Designing an antibody Fv against a carrier protein surface from Amycolatopsis

The surface our binder covers is a mostly helical patch, with greasy side chains in the middle and acidic ones around them. It belongs to a phosphopantetheine attachment site domain from Amycolatopsis. Every structure and binding verdict here comes from computation, and none from experiment.

Here is the target: MSEKTAVTPAELRAFVVDHVARTTGLPAGEVDPAQPISALGVDSVHAIDLVVACERFLGRPVPDDLLWRALSIDAMVEQLTGGQG

And here is the starting Fv: VH: QVQLVQSGAEVKKPGSSVKVSCKASGGSFDDLLIGWVRQAPGQGLEWMGVILLARQLADYPQRFQGRVTITADESTATAYMELRSLRSDDTAVYYCARIARGDRHHHGLDYWGQGTLVTVSS VL: DIQMTQSPSSLSASVGDRVTITCRASDMGIKSPNWYQHKPGEAPKLLIYSTSNLHTGVPSRFSGSGSGTDFTLTINNLQPEDFATYYCQQIGIASWSFGGGTKVEIK

Binder residues carry H: for the heavy chain or L: for the light chain, and target residues have no prefix. Numbering runs sequentially along each chain and follows no antibody scheme.

At the outset, H:Leu33, H:Val50, H:Leu52 and H:Leu57 gather around the target's Ile48, while H:Ile99 and L:Trp96 rest on Val45. H:Arg55 forms salt bridges with Glu55 and Asp64, and H:Arg101 forms one with Asp49. The light chain's CDR-L3 loop lies along Val42, Asp43 and Ser44. We compare each candidate with the incumbent, the best design so far.

1. The variant with H:Leu33Arg and H:Val50Arg is predicted to bind the target worse, so we drop it. The original residues, in CDR-H1 and CDR-H2, both pack against Ile48. With the arginines in place, the model cannot settle on a reliable pose. Long, charged side chains are probably a poor match for that hydrocarbon surface, although we cannot divide the blame between them.

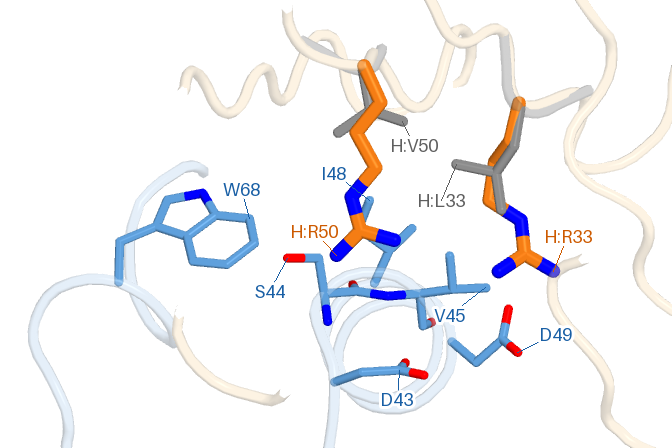
H:Leu33Arg and H:Val50Arg, laid onto the earlier design's pose near Val45, Ile48 and Asp49, with old side chains gray, new ones orange and target residues blue. Only one of the repeated predictions is pictured each time, with dashes for its possible hydrogen bonds; the text follows the consensus of the predictions, so the two can differ.

2. When H:Arg101Lys is introduced into the incumbent, predicted binding holds steady. Lysine keeps this CDR-H3 position's salt bridge to Asp49, which suggests that either positive side chain will serve. Its neighbors rearrange: H:His107 lets go of Asp43, Val45 and His46, while H:His106 hydrogen-bonds to Asp49 and joins H:Val50 in touching Val45. The trade looks even, and the incumbent stays.

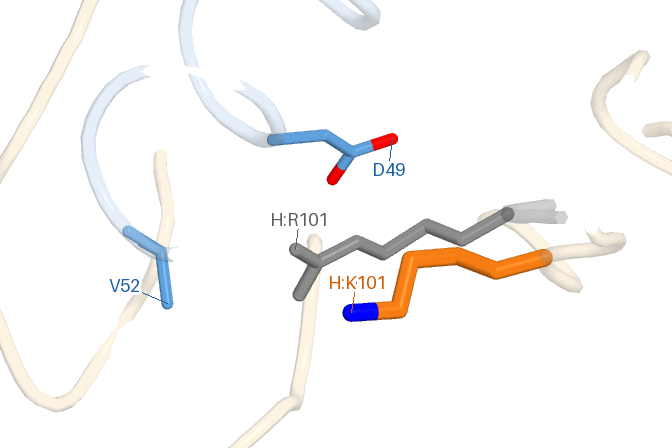
H:Arg101Lys beside the target's Asp49 and Val52.

3. Binding after H:Arg101Glu and H:His107Ser is computed to be weaker. Glutamate puts a negative charge where arginine pairs with Asp49. Serine is much shorter than the histidine, which hydrogen-bonds to Asp43 and leans on Val45 and His46. No dependable pose emerges, so charge repulsion and lost packing are both only plausible causes. We keep neither edit.

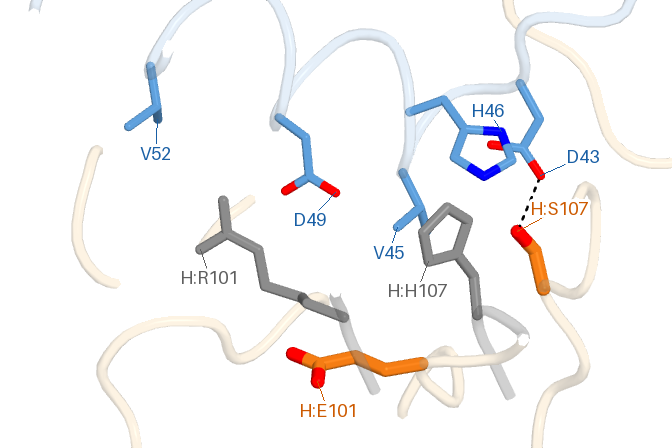
H:Arg101Glu and H:His107Ser with the target's Asp43, Val45, His46 and Asp49.

4. Next we examine L:Ala94His, and the predicted result is a gain over the incumbent. In CDR-L3, alanine offers a backbone hydrogen bond to Ser44. Histidine gives that up, but its ring packs against Leu67 and Trp68, and it hydrogen-bonds to the Leu67 backbone. A side chain that is both flat and polar seems to suit this edge of the site. Elsewhere, packing on Asp43 passes from L:Ile93 to H:His107. This candidate becomes the incumbent.

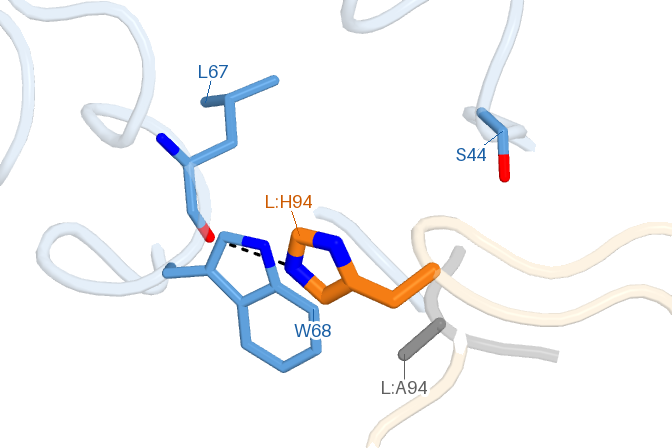
L:Ala94His with the target's Ser44, Leu67 and Trp68.

5. The L:His94Trp variant is expected to bind less tightly than the incumbent. Tryptophan leaves Leu67, hydrogen-bonds to the backbone of Trp68 instead, and spreads over Trp68, Arg69 and Ala70. Even with new packing by H:Arg101 on Val45 and L:Ile93 on Asp43, it falls short. Perhaps the larger ring cannot sit where histidine does, against Leu67. Histidine stays.

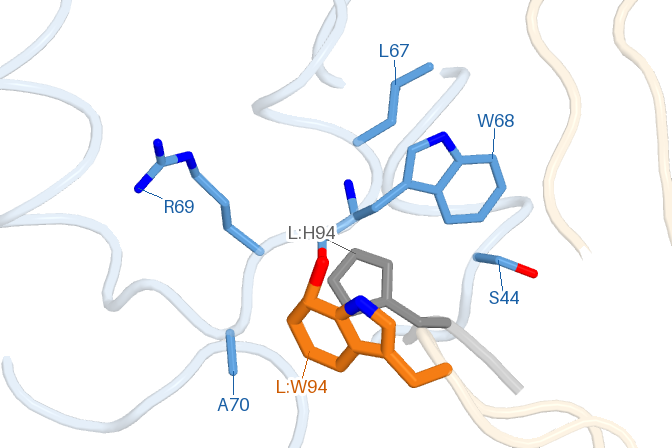
L:His94Trp alongside the target's Leu67, Trp68, Arg69 and Ala70.

6. We try H:Leu57Phe with L:Gly92Ile, and binding holds level, according to the model. In CDR-H2, phenylalanine keeps leucine's contacts with Ile48 and Val51, but exchanges Asp64 for Val52 and Glu55. In CDR-L3, isoleucine replaces glycine's backbone hydrogen bonding to Ser44 with packing on Ser38 and Gly41. Further contacts appear at Thr24, Ser44 and Trp68. Both edits could be neutral, or one could cancel the other, and we carry neither forward.

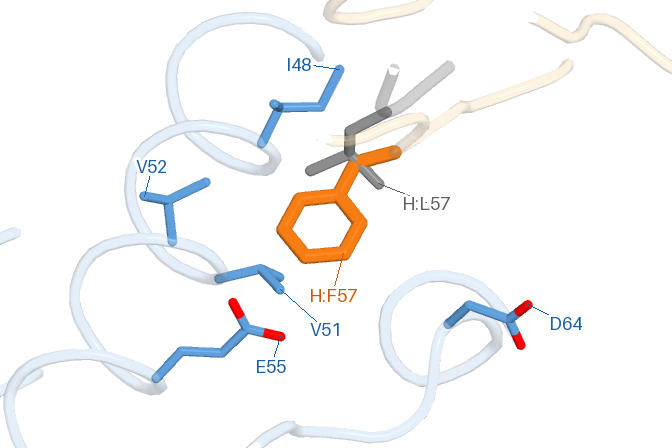
H:Leu57Phe among the target's Ile48, Val51, Val52, Glu55 and Asp64.

7. The candidate with H:Leu57Tyr and H:Arg104Asn is modelled as a poorer binder, and we set it aside. Tyrosine touches Asp64 and Leu67, but loses the hydrophobic pair Ile48 and Val51. In CDR-H3, the arginine only grazes Arg22, Thr23, Thr24 and His46, and asparagine makes no lasting contact at all. The lost hydrophobic packing is a tempting explanation, but the edits arrive together and either could contribute.

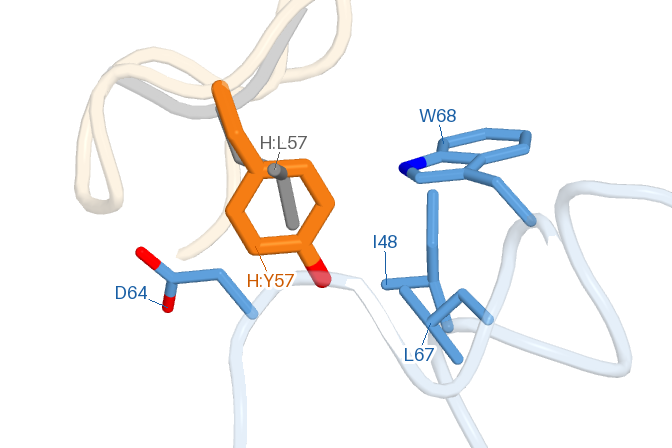
H:Leu57Tyr, with the old binder laid onto the new pose, near the target's Ile48, Asp64, Leu67 and Trp68.

8. When L:Gly92Leu goes into the incumbent, predicted binding improves. The backbone hydrogen bonding from this position to Ser44 disappears, and leucine packs on Gly41. Meanwhile H:Asp59 comes against Ser44, and L:Ile93 returns to Asp43. A target glycine leaves room for a side chain to approach its backbone, which may be what leucine exploits. Replacing our own glycine may also steady the loop. Isoleucine reaches Gly41 too, but we only have it alongside another edit. We adopt the leucine.

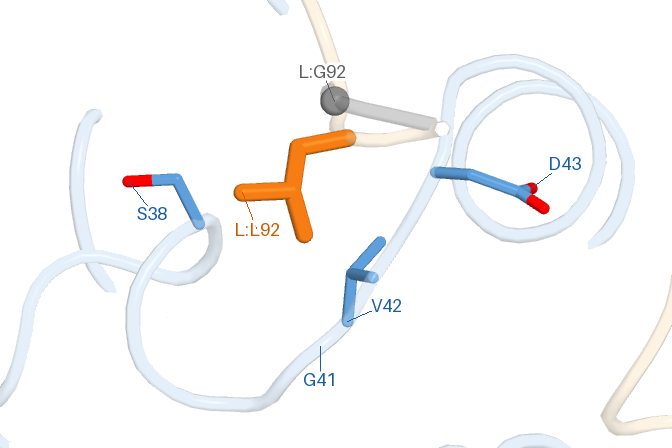
L:Gly92Leu next to the target's Ser38, Gly41, Val42 and Asp43.

9. Binding after H:His105Leu is predicted to be weaker. This CDR-H3 histidine rests on Thr24 and Gly25, where a target helix gives way to a loop. Leucine finds no stable contact. Exposed backbone and a threonine probably favor a polar ring over a purely greasy side chain, so we retain the histidine.

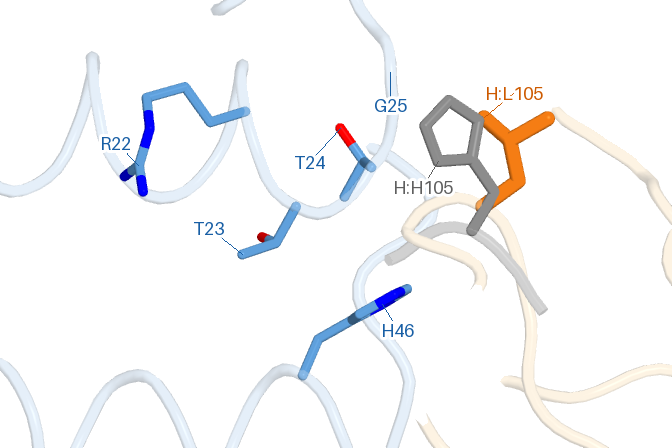
H:His105Leu near the target's Thr23, Thr24 and Gly25.

10. We now examine H:Leu57Asn, and the computed result is a large loss relative to the incumbent. Leucine lies across Ile48, Val51 and Asp64, whereas the asparagine variant yields no trustworthy pose. The two side chains are similar in size, so the likely trouble is a polar amide facing a largely hydrophobic patch. Leucine remains.

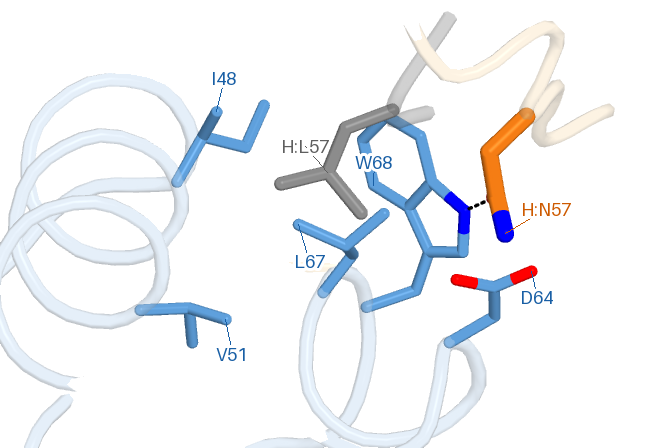
H:Leu57Asn with the target's Ile48, Val51 and Asp64.

11. The variant with L:Ile91Asn and L:Ile93Leu is expected to bind far more tightly than the incumbent. At position 91, isoleucine merely packs against Asp43, while asparagine also hydrogen-bonds to it, as an amide can with an acidic partner. At position 93, isoleucine touches Ser38, Val42, Asp43, Ala47 and Leu67 and has a backbone hydrogen bond with Val42. Leucine keeps only Ser38. But look at the rest of the loop: L:Leu92 leaves Gly41, and both it and L:His94 now hydrogen-bond to Ser44 through their backbones. The loop seems to reseat with better polar pairing, though we cannot credit either edit alone. Both go into the new incumbent.

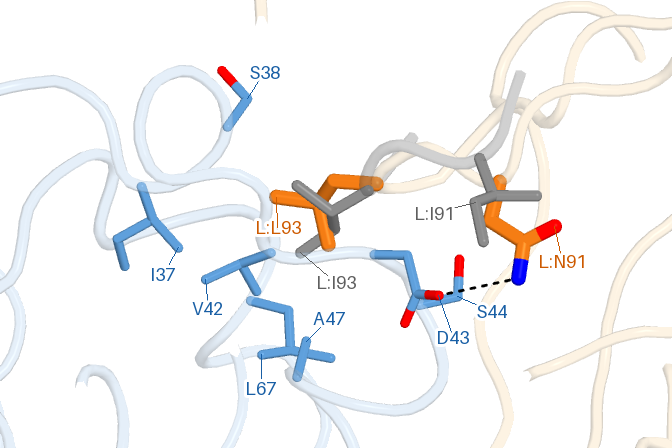
L:Ile91Asn and L:Ile93Leu with the target's Ser38, Val42, Asp43 and Ser44.

12. We try H:Asp59Gln, and binding drops sharply, according to the model. In the incumbent, this CDR-H2 aspartate hydrogen-bonds to Ser44 and Trp68 and packs on Ser44 and Leu67. Glutamine, longer and uncharged, only rests against Trp68. The salt bridge from H:Arg55 to Asp64 goes too, as does the contact between H:Gln62 and Trp68. L:Asn91 picks up backbone bonding to Ser44 as L:Leu92 loses some, apparently without making up the difference. The short carboxylate seems to fit this network closely, and we keep it.

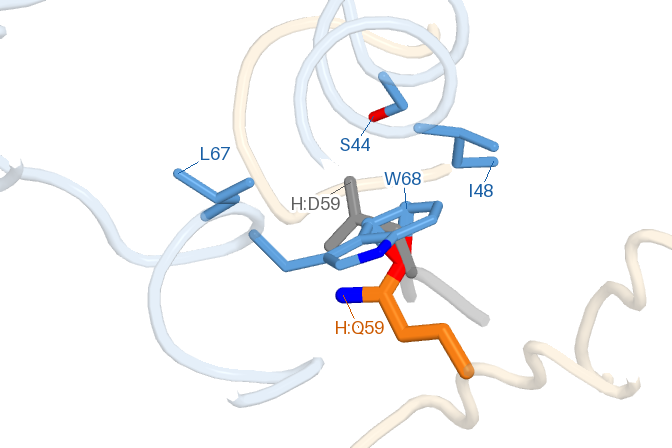
H:Asp59Gln with the target's Ser44, Leu67 and Trp68.

13. The H:Leu57Met variant is predicted to bind much worse, so it is discarded. Methionine still packs on Ile48 and Val51, and loses only Asp64. That small change hardly explains so large a fall. Leucine's branched, less flexible shape may matter, and hydrophobicity alone does not appear to be enough.

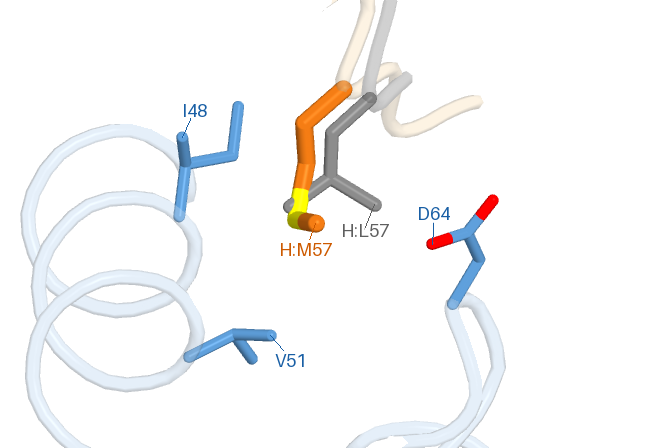
H:Leu57Met against the target's Ile48, Val51 and Asp64.

14. When L:His55Tyr is introduced, modelled binding stays about the same. Neither residue at this CDR-L2 position makes steady contact with the target. L:Trp96 loses its hydrogen bond and packing with Ser44, with no evident cost overall. The incumbent stands.

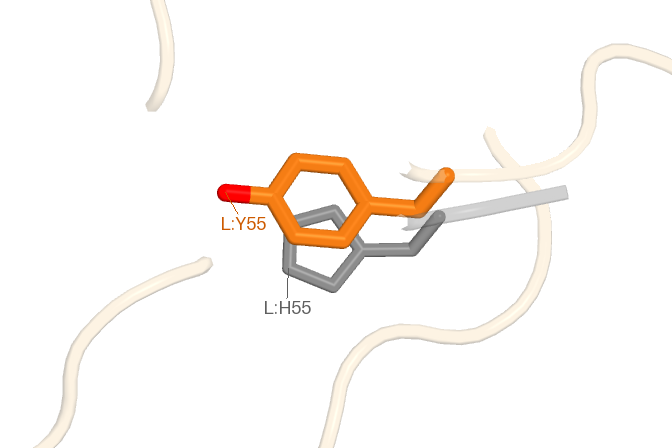
L:His55Tyr, with no target residue close enough to be drawn.

15. Binding after H:Gly102Ser is predicted to be essentially unchanged. This CDR-H3 position has no regular contact with the target as either glycine or serine. Nearby, H:Arg104 loses its contact with Thr23 and its backbone hydrogen bond to His46, and H:His105 loses its hydrogen bond to the Thr24 backbone. Those particular contacts may contribute little. We leave the glycine in place.

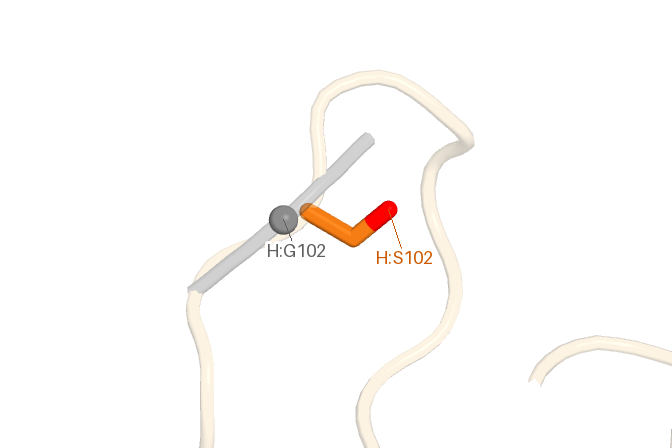
H:Gly102Ser, with no target residue within drawing range.

The best design overall is therefore candidate 11, which carries L:Ile91Asn, L:Gly92Leu, L:Ile93Leu and L:Ala94His, all in CDR-L3. Its modelled interface is confident, and it is predicted to bind far better than the starting Fv.

Here is its sequence: VH: QVQLVQSGAEVKKPGSSVKVSCKASGGSFDDLLIGWVRQAPGQGLEWMGVILLARQLADYPQRFQGRVTITADESTATAYMELRSLRSDDTAVYYCARIARGDRHHHGLDYWGQGTLVTVSS VL: DIQMTQSPSSLSASVGDRVTITCRASDMGIKSPNWYQHKPGEAPKLLIYSTSNLHTGVPSRFSGSGSGTDFTLTINNLQPEDFATYYCQQNLLHSWSFGGGTKVEIK

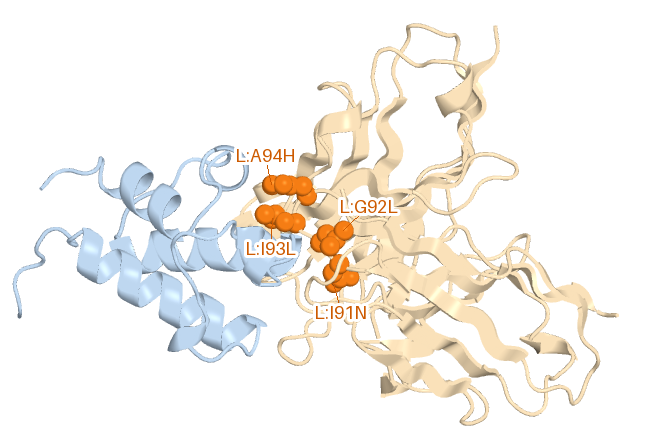
The whole final complex, with the target pale blue, the binder pale orange and the side chains that differ from the start as orange spheres.

So what does this target want? At Ile48 and Val45, the predictions favor hydrophobic cover, supplied by H:Leu33, H:Leu52, H:Leu57, H:Ile99 and L:Trp96. At heavy position 57 they favor leucine, which also reaches Val51. Phenylalanine breaks even there, but only as part of a pair of edits. The acidic rim is met by positive charge, with H:Arg55 facing Glu55 and Asp64, and arginine or lysine at heavy position 101 facing Asp49.

Around Asp43 and Ser44, the predictions favor well-placed hydrogen bonds, from H:Asp59, the CDR-L3 backbone with leucine at light position 92, and L:Asn91 in the company of L:Leu93. At the edges they favor histidine, with L:His94 against Leu67 and Trp68, and H:His105 against Thr24.

They argue against asparagine or methionine at heavy position 57, glutamine at heavy 59, leucine at heavy 105 and tryptophan at light 94. They also disfavor a pair of arginines over Ile48, and an acid facing Asp49 combined with serine at heavy 107. The edits at positions that stay clear of the target bring no predicted gain.